# Refining a minibinder against the molecular chaperone Tir

The target is the molecular chaperone Tir, from Chlamydiia.

Target sequence: MIPLAQFCKQLSLDLGLEEPLKEETPGVFNLAVEEDMIIKISTVGEGVSFYAFLCECPKENVELFLTDIMDANLYGYITRNAVLGLSEDGNQLTLSHTIDYNIDYKTFNELLQDFYNVAIFWREQTLNNLNVNRQ

Starting binder: SMEEQLDRVSEVIDRNFDKLDEYVEEGGLTEEEIKELEELKKLREEFYRRREEIGDPEDEELIEFLEKLLEKLLAFVAEVLVRLQAEAKQ

Predicted starting complex, target first:
């Protein structure tokens, strides 16, 4: 089982946070990134789960948007080891990555960086598609 | 055109079902997942039936049904992928 509290303490130091990440509920930490995106870091089994709400889904051409996400998930294009999804009400694009086995801090940090990069990419792609649809 | 868009969407739907069938052949889906896959295949067949009957690719009820199918299929595929990726390291 990973020592998530210790990993998040070390992560806080490595990121230079003014206040260390706090355990919001048992086994759950929230890392604020960018303007309004939060990565939820949770224990799962012996490992960890990363989860984030990326942005609102488009209101137009929803079917095409959903098919782009499905293709990305299915063929691994740009999602690598993370999975795109929807919020429970269907209105927001989400990203998740779950590892149910023990990892060390180096691996944890690398996976989190990959998750962050994928999240930013898909948020920007989705927001750019919204701008194109508005033109 | 909207008809061309529906053709493209149908191709993505079919590709996802084809891939899921491959997972079934490889023994990669649980019994519960196989049961849900069969229910989703019924929804796909119903979409194709409605598309044929309605004929108008911009019909609001047809598009709403398609969106429901896509949301359910996306959620199912996402759940399967998360499980398979987690298991690949073991």
């Amino acid at each position: 089982m990973i020592p998530l509290a210790q990993f998040c303490k070390q992560l806080s130091l490595d990121l230079g946070l003014e206040e260390p990440l706090k355990e919001e509920t048992p086994g759950v930490f929230n890392l604020a990134v960018e303007e309004d995106m939060i990565i939820k870091i949770s224990t799962v089994g012996e490992g960890v789960s990363f989860y984030a709400f990326l942005c609102e889904c488009p209101k137009e051409n929803v079917e095409l948007f959903l098919t782009d996400i499905m293709d990305a998930n299915l063929y691994g294009y740009i999602t690598r080891n993370a999975v795109l999804g929807l919020s429970e009400d269907g209105n927001q694009l989400t990203l998740s990555h779950t590892i149910d086995y023990n990892i060390d801090y180096k691996t944890f940090n690398e996976l989190l960086q990959d998750f962050y990069n994928v999240a930013i990419f898909w948020r920007e792609q989705t927001l750019n598609n919204l701008n194109v649809n508005r033109q | 055109s909207m008809e061309e868009q529906l053709d493209r969407v149908s191709e993505v739907i079919d590709r996802n079902f084809d891939k899921l069938d491959e997972y079934v052949e490889e023994g990669g889906l649980t019994e519960e997942e196989i049961k849900e896959l069969e229910e989703l295949k019924k929804l796909r067949e119903e979409f194709y039936r409605r598309r044929e009957e309605i004929g108008d690719p911009e019909d609001e009820e047809l598009i709403e049904f398609l969106e429901k199918l896509l949301e359910k299929l996306l959620a199912f595929v996402a759940e399967v992928l998360v499980r398979l990726q987690a298991e690949a390291k073991q």

All structures and binding effects here are computed, not measured, and may be mistaken.

## Round 1: p.Met2Ile/p.Asn16Phe/p.Leu74Phe

What does p.Met2Ile/p.Asn16Phe/p.Leu74Phe do to the starting binder, our first reference? It is predicted to weaken binding greatly. In the binder's helix 1, Met2 grazes target Glu63 and Asn16 meets target Met70, while Leu74 in helix 3 nestles against target Ile69, Met70 and Leu86. The variant cannot be placed reliably. An aromatic ring may crowd this hydrophobic patch, but no single swap can be blamed.

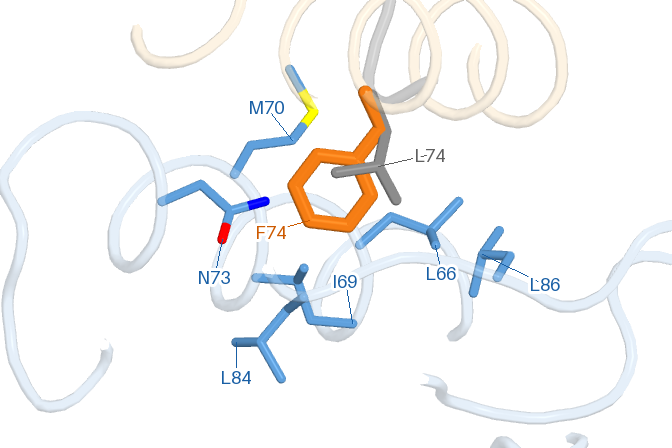
The p.Leu74Phe swap is laid onto the earlier pose near target Ile69, Met70 and Leu86, with the old side chain gray, the new one orange and target residues blue. Only one of the repeated predictions is pictured each time, with dashes for its possible hydrogen bonds; the discussion ignores those that don't recur across predictions.

## Round 2: p.Arg8Ala

How does shortening a helix 1 side chain with p.Arg8Ala fare? It comes out behind in the prediction. Arg8 only brushes target Leu64, and alanine makes no lasting contact. So small a loss hardly explains the result, though the positive charge may matter near an acidic target surface.

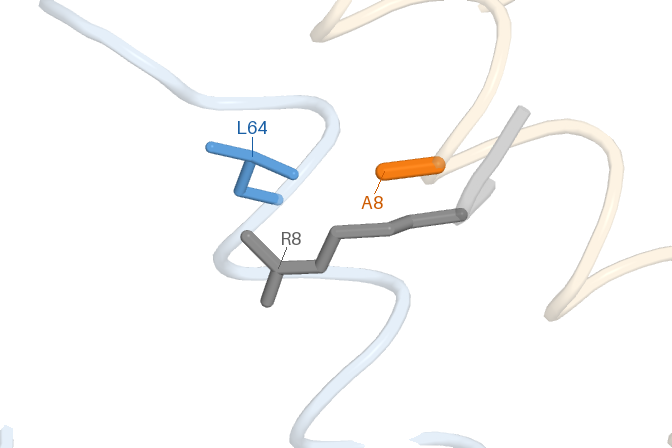
The p.Arg8Ala swap is shown beside target Leu64.

## Round 3: p.Asn16Met/p.Gln85Trp/p.Gln90Arg

What follows from p.Asn16Met/p.Gln85Trp/p.Gln90Arg? The trio is expected to hurt. In the reference, Asn16 touches target Met70, Gln85 in helix 3 rests against target Asn81, and the terminal Gln90 skims target Asp100. The variant's position is uncertain. Tryptophan may be too bulky for its polar neighbour, but its effect is not isolated.

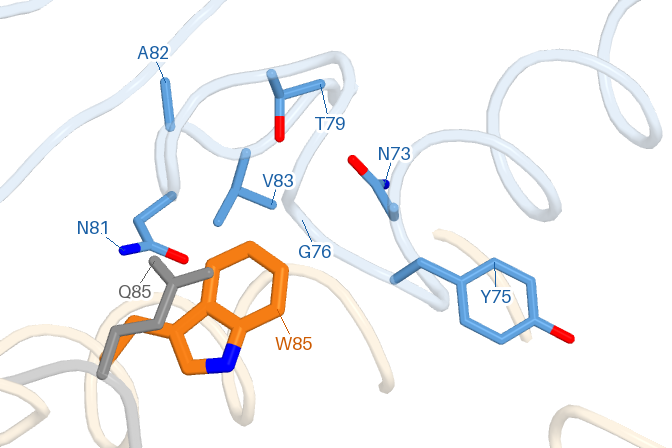
The p.Gln85Trp swap appears with target Asn73, Asn81 and Val83.

## Round 4: p.Arg8Met/p.Val12Met/p.Leu70Val

Where does p.Arg8Met/p.Val12Met/p.Leu70Val land? Far behind the reference in the prediction. Arg8 is peripheral, but Val12 lies against target Thr67, Met70 and Asp71, and the binder's Leu70, in helix 3, covers target Glu63, Leu66, Thr67 and Met70. No dependable arrangement emerges afterwards, perhaps because lengthening one side chain and shortening another spoils the fit along this target helix.

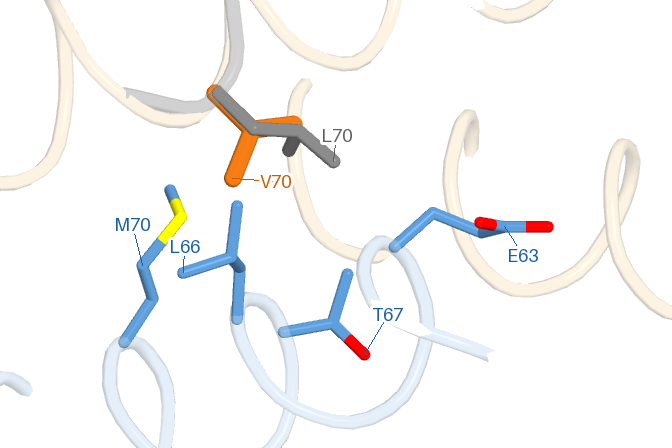
The p.Leu70Val swap is overlaid on the earlier pose beside target Glu63, Leu66, Thr67 and Met70.

## Round 5: p.Leu70Ile

Does moving a branch, as p.Leu70Ile does, make a difference? It is predicted to weaken binding. Isoleucine keeps leucine's contacts with target Glu63, Leu66 and Met70 but loses target Thr67. Since the two are alike in size and hydrophobicity, shape is the likely cause.

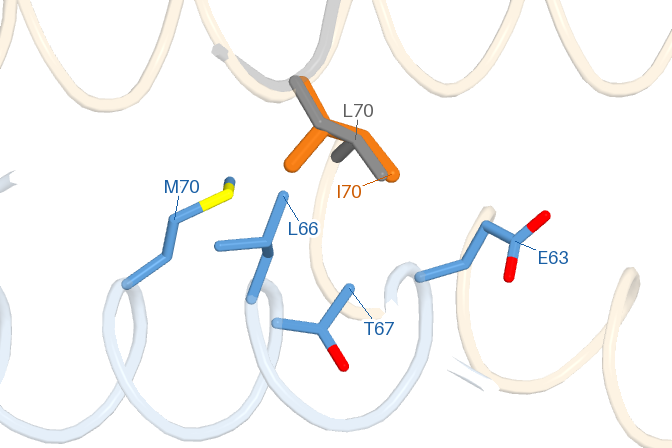
The p.Leu70Ile swap is drawn with target Glu63, Leu66, Thr67 and Met70.

## Round 6: p.Val9Lys

What happens when p.Val9Lys adds a charge to helix 1? It is expected to hurt badly. Val9 sits against target Glu63 and Thr67. Lysine could in principle pair with that glutamate, yet the binder finds no convincing placement. The site may lack room for such a long side chain.

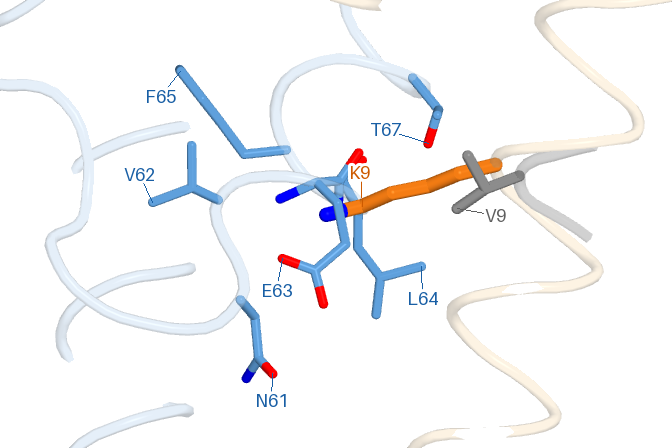
The p.Val9Lys swap is laid onto the earlier pose near target Glu63, Leu64 and Thr67.

## Round 7: p.Leu70Thr

How does the polar swap p.Leu70Thr compare with the reference? It comes out behind in the prediction. Leucine spans the target helix from Glu63 to Met70, whereas threonine leaves the binding arrangement in doubt. Being shorter and branched near the backbone, it probably covers that surface less well.

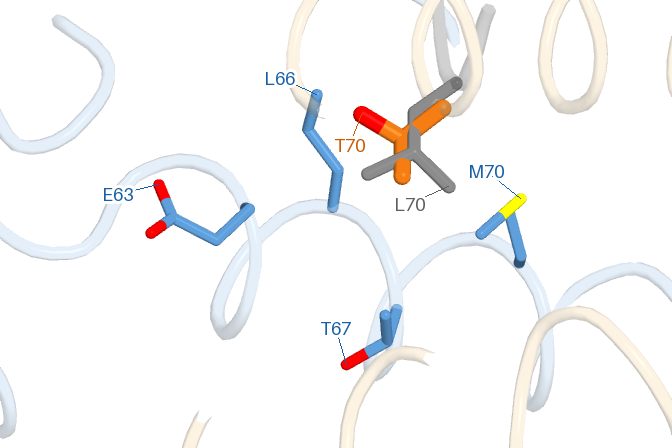
The p.Leu70Thr swap is shown with target Glu63, Leu66, Thr67 and Met70.

## Round 8: p.Ala78Met

What comes of extending a helix 3 side chain through p.Ala78Met? Binding is predicted to weaken. Ala78 lightly touches target Asn73, Val83 and Leu84. Methionine settles against target Val83, and binder Val77 gains contact with target Leu74. These gains do not explain the outcome, and the starting binder remains the reference.

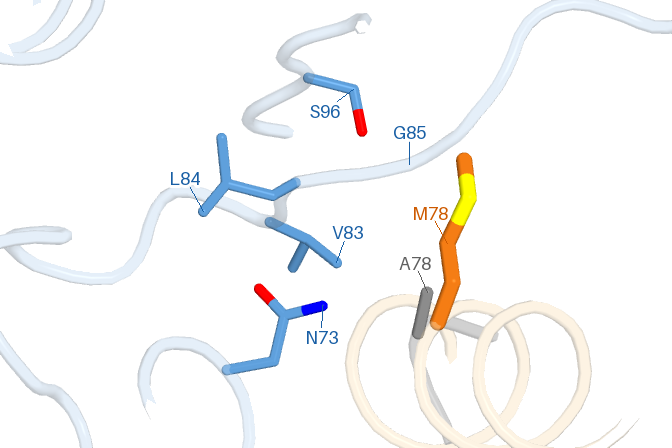
The p.Ala78Met swap appears beside target Asn73, Val83 and Leu84.

## Round 9: p.Val12Arg/p.Arg15Leu/p.Val82Tyr

Which way does p.Val12Arg/p.Arg15Leu/p.Val82Tyr move the design? It is expected to hurt severely. In helix 1, Val12 touches target Thr67, Met70 and Asp71, while Arg15 forms a salt bridge with that aspartate and leans on target Tyr75. Val82 in helix 3 meets target Val83. The variant has no trustworthy placement, which could reflect the missing charge at position 15 or crowding at either valine site.

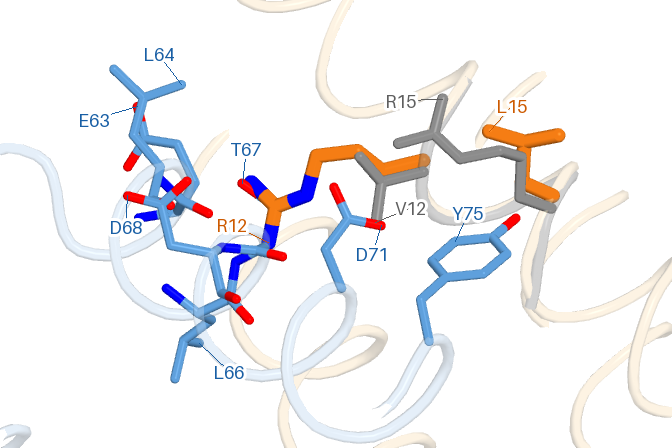
The p.Val12Arg/p.Arg15Leu swaps are overlaid on the earlier pose near target Thr67, Asp71 and Tyr75.

## Round 10: p.Asn16His/p.Ala86Gln/p.Lys89Ala

What is the effect of p.Asn16His/p.Ala86Gln/p.Lys89Ala? It comes out ahead in the prediction and becomes the reference. His16 retains asparagine's contact with target Met70, hydrogen bonds to that residue's backbone and reaches target Leu74. Its ring offers both a flat face and polar nitrogens.

Late in helix 3, Gln86 rests on target Thr98, which alanine only grazed. Ala89 trades lysine's contact with target Tyr101 for one with target Asp100, and its backbone hydrogen bonds to that of target Glu46. Any of these swaps could supply the gain.

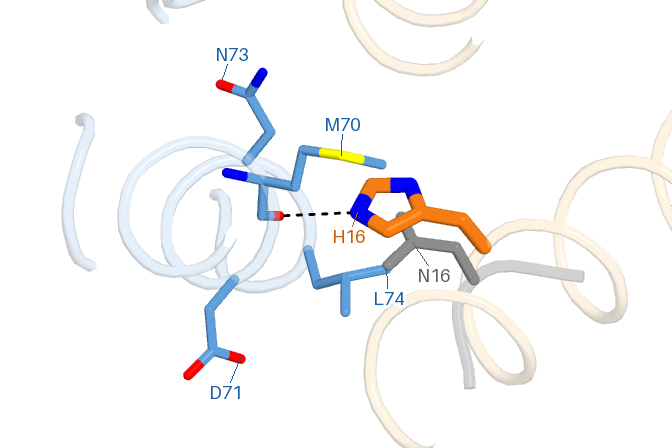
The p.Asn16His swap is drawn with target Met70, Asp71, Asn73 and Leu74.

## Round 11: p.Glu71Ile

How does p.Glu71Ile, exchanging an acid for a hydrophobic group, turn out? It is predicted to weaken binding. This helix 3 glutamate skims target Leu66, Leu86 and Gly90, and isoleucine merely brushes the same leucines. The contacts say little, though a largely exposed position may prefer a charged residue.

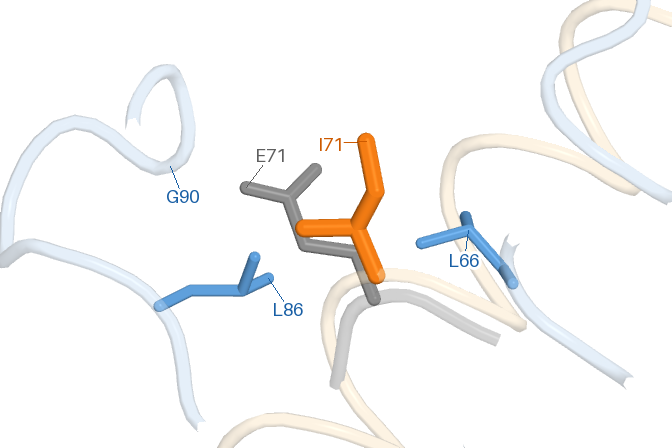
The p.Glu71Ile swap is shown near target Leu66, Leu86 and Gly90.

## Round 12: p.Leu74Ile

Where does p.Leu74Ile leave the binder? It comes out far behind in the prediction. Isoleucine still touches target Ile69, Met70 and Leu86 and adds target Leu66, but binder Val12 loses contact with target Asp71. Branching nearer the backbone may shift how the helices sit, although the contacts do not account for so large a drop.

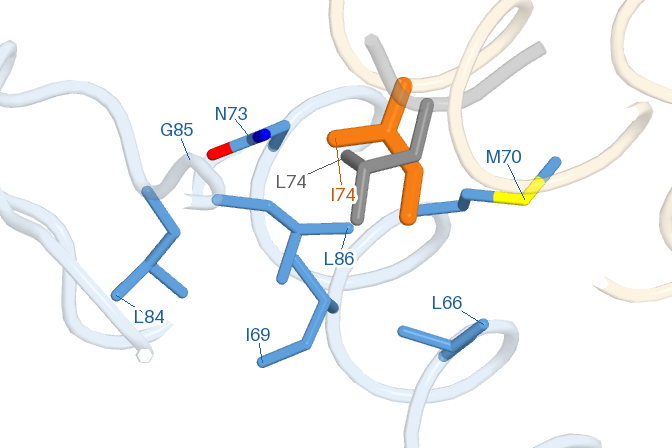
The p.Leu74Ile swap appears among target Leu66, Ile69, Met70 and Leu86.

## Round 13: p.Arg15Val/p.Leu70Thr/p.Val82Phe

What about p.Arg15Val/p.Leu70Thr/p.Val82Phe? Binding is predicted to weaken sharply. In the current reference, Arg15 pairs with target Asp71, touches target Leu74 and hydrogen bonds to target Tyr75. Binder Leu70 meets target Glu63 and Leu66, and Val82 meets target Val83. The variant's position is unresolved. Threonine was already unfavorable alone, and losing arginine's polar bonds may compound that.

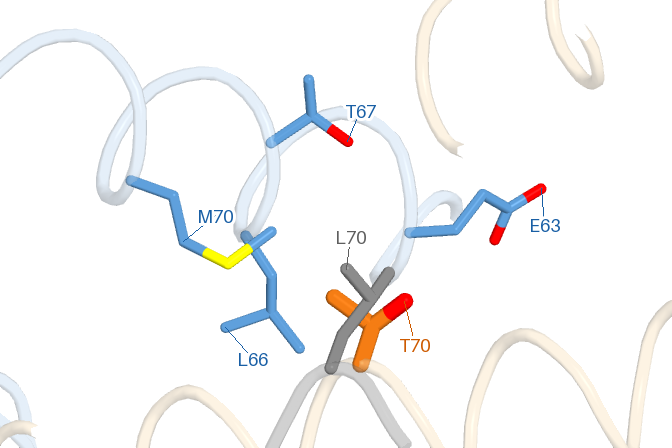
The p.Leu70Thr swap is drawn beside target Glu63, Leu66, Thr67 and Met70.

## Round 14: p.Ala75Met

What does lengthening a helix 3 residue with p.Ala75Met do? It is expected to help, and the reference takes it on. Ala75 has no stable contact, whereas methionine reaches target Leu86. Its flexible, nonpolar chain plausibly extends the hydrophobic patch around binder Leu74.

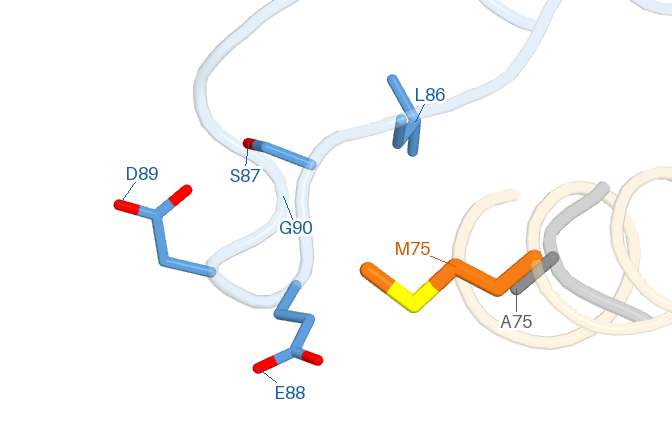
The p.Ala75Met swap is shown with target Leu86, Ser87 and Glu88.

## Round 15: p.Val9Thr

How does the binder respond to p.Val9Thr? The swap is predicted to strengthen binding and joins the reference. Valine at this stage rests on target Thr67, while threonine hydrogen bonds to both target Glu63 and Thr67. Unlike lysine, it adds polarity while keeping valine's size, which may be why it suits the site. Elsewhere, binder His16 gains target Asn73, binder Gln5 loses target Leu64, and the close approach of like charges between binder Glu67 and target Glu63 disappears.

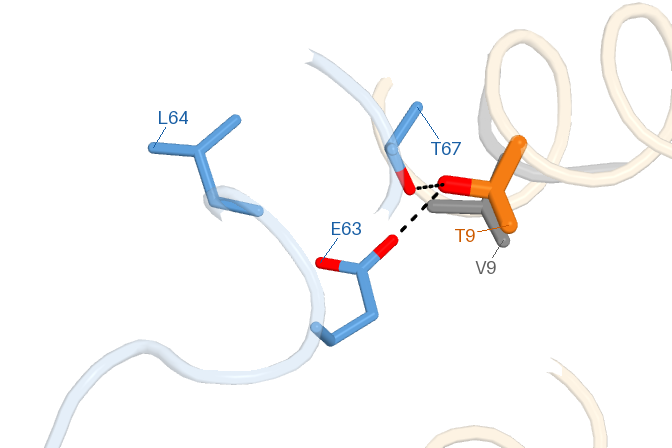
The p.Val9Thr swap appears with target Glu63, Leu64 and Thr67.

## Round 16: p.Leu70Phe

What does an aromatic ring bring in p.Leu70Phe? It is expected to hurt a great deal. Leucine fits against target Glu63 and Leu66, but with phenylalanine the binder cannot be positioned with any certainty. Taken with isoleucine and threonine, this suggests a site matched to leucine's shape.

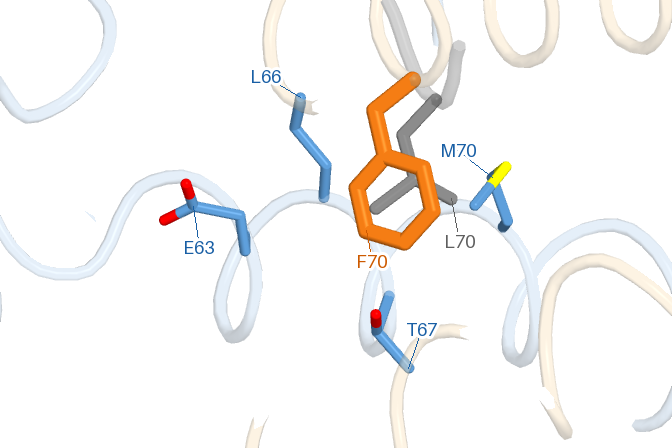
The p.Leu70Phe swap is drawn near target Glu63, Leu66, Thr67 and Met70.

## Round 17: p.Arg8Tyr/p.Val12Ile/p.Gln85Glu

How does p.Arg8Tyr/p.Val12Ile/p.Gln85Glu compare? The prediction puts it far behind the reference. By now Arg8 forms salt bridges with target Asp68 and Asp71, and Val12 lies against target Thr67, Met70 and Asp71. Gln85 hydrogen bonds to the target backbone at Asn81 and Thr98. The variant lacks a reliable placement. Tyrosine cannot keep the salt bridges and glutamate lacks glutamine's hydrogen bond donor, but the swaps' separate effects are unknown.

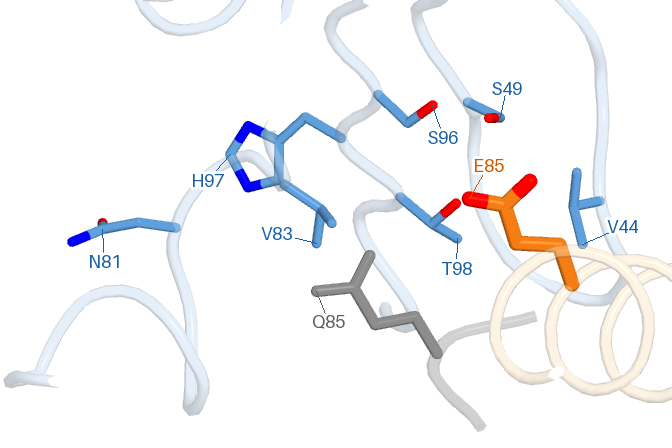
The p.Gln85Glu swap is laid onto the earlier pose near target Asn81, Val83 and Thr98.

## The resulting design

The best design is the reference from round 15, carrying p.Val9Thr/p.Asn16His/p.Ala75Met/p.Ala86Gln/p.Lys89Ala. It comes out far ahead of the start in the prediction, with a confidently modelled interface.

Final binder: SMEEQLDRTSEVIDRHFDKLDEYVEEGGLTEEEIKELEELKKLREEFYRRREEIGDPEDEELIEFLEKLLEKLLMFVAEVLVRLQQEAAQ

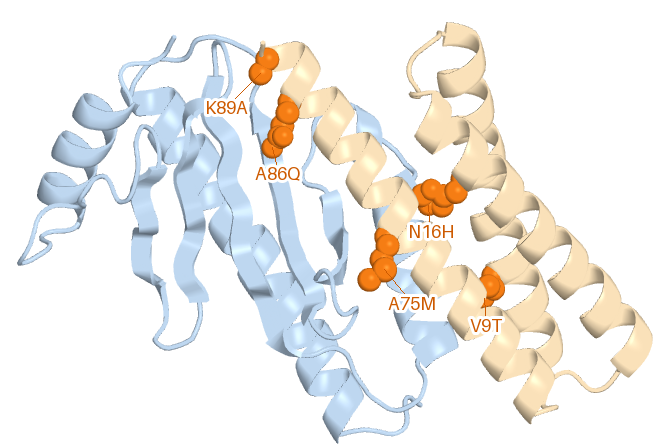
The whole final complex shows the target in pale blue and the binder in pale orange, with side chains that differ from the start as orange spheres.

## What this target wants from a binder

The predictions favor a closely fitted hydrophobic centre on the binder's helix 3. That means leucine at position 70 against target Glu63 and Leu66, leucine at 74 against target Ile69, Met70 and Leu86, and methionine at 75 reaching target Leu86.

On helix 1, they favor a compact hydrogen bonding residue, threonine, at 9 and arginine at 8, facing target Asp68 and Asp71. The best design also has valine at 12, arginine at 15 and histidine at 16 along the same target helix. At the far end of helix 3, Val82 meets target Val83, Gln85 and Gln86 engage target Thr98, and a small Ala89 lies by target Glu46. Support for all these further choices comes only from combined swaps.

The predictions argue against reshaping the binder's leucines at 70 and 74, even to isoleucine, and against alanine at 8, lysine at 9, isoleucine at 71 or methionine at 78. Added hydrophobic bulk is expected to help at 75, but it is no general recipe for this surface.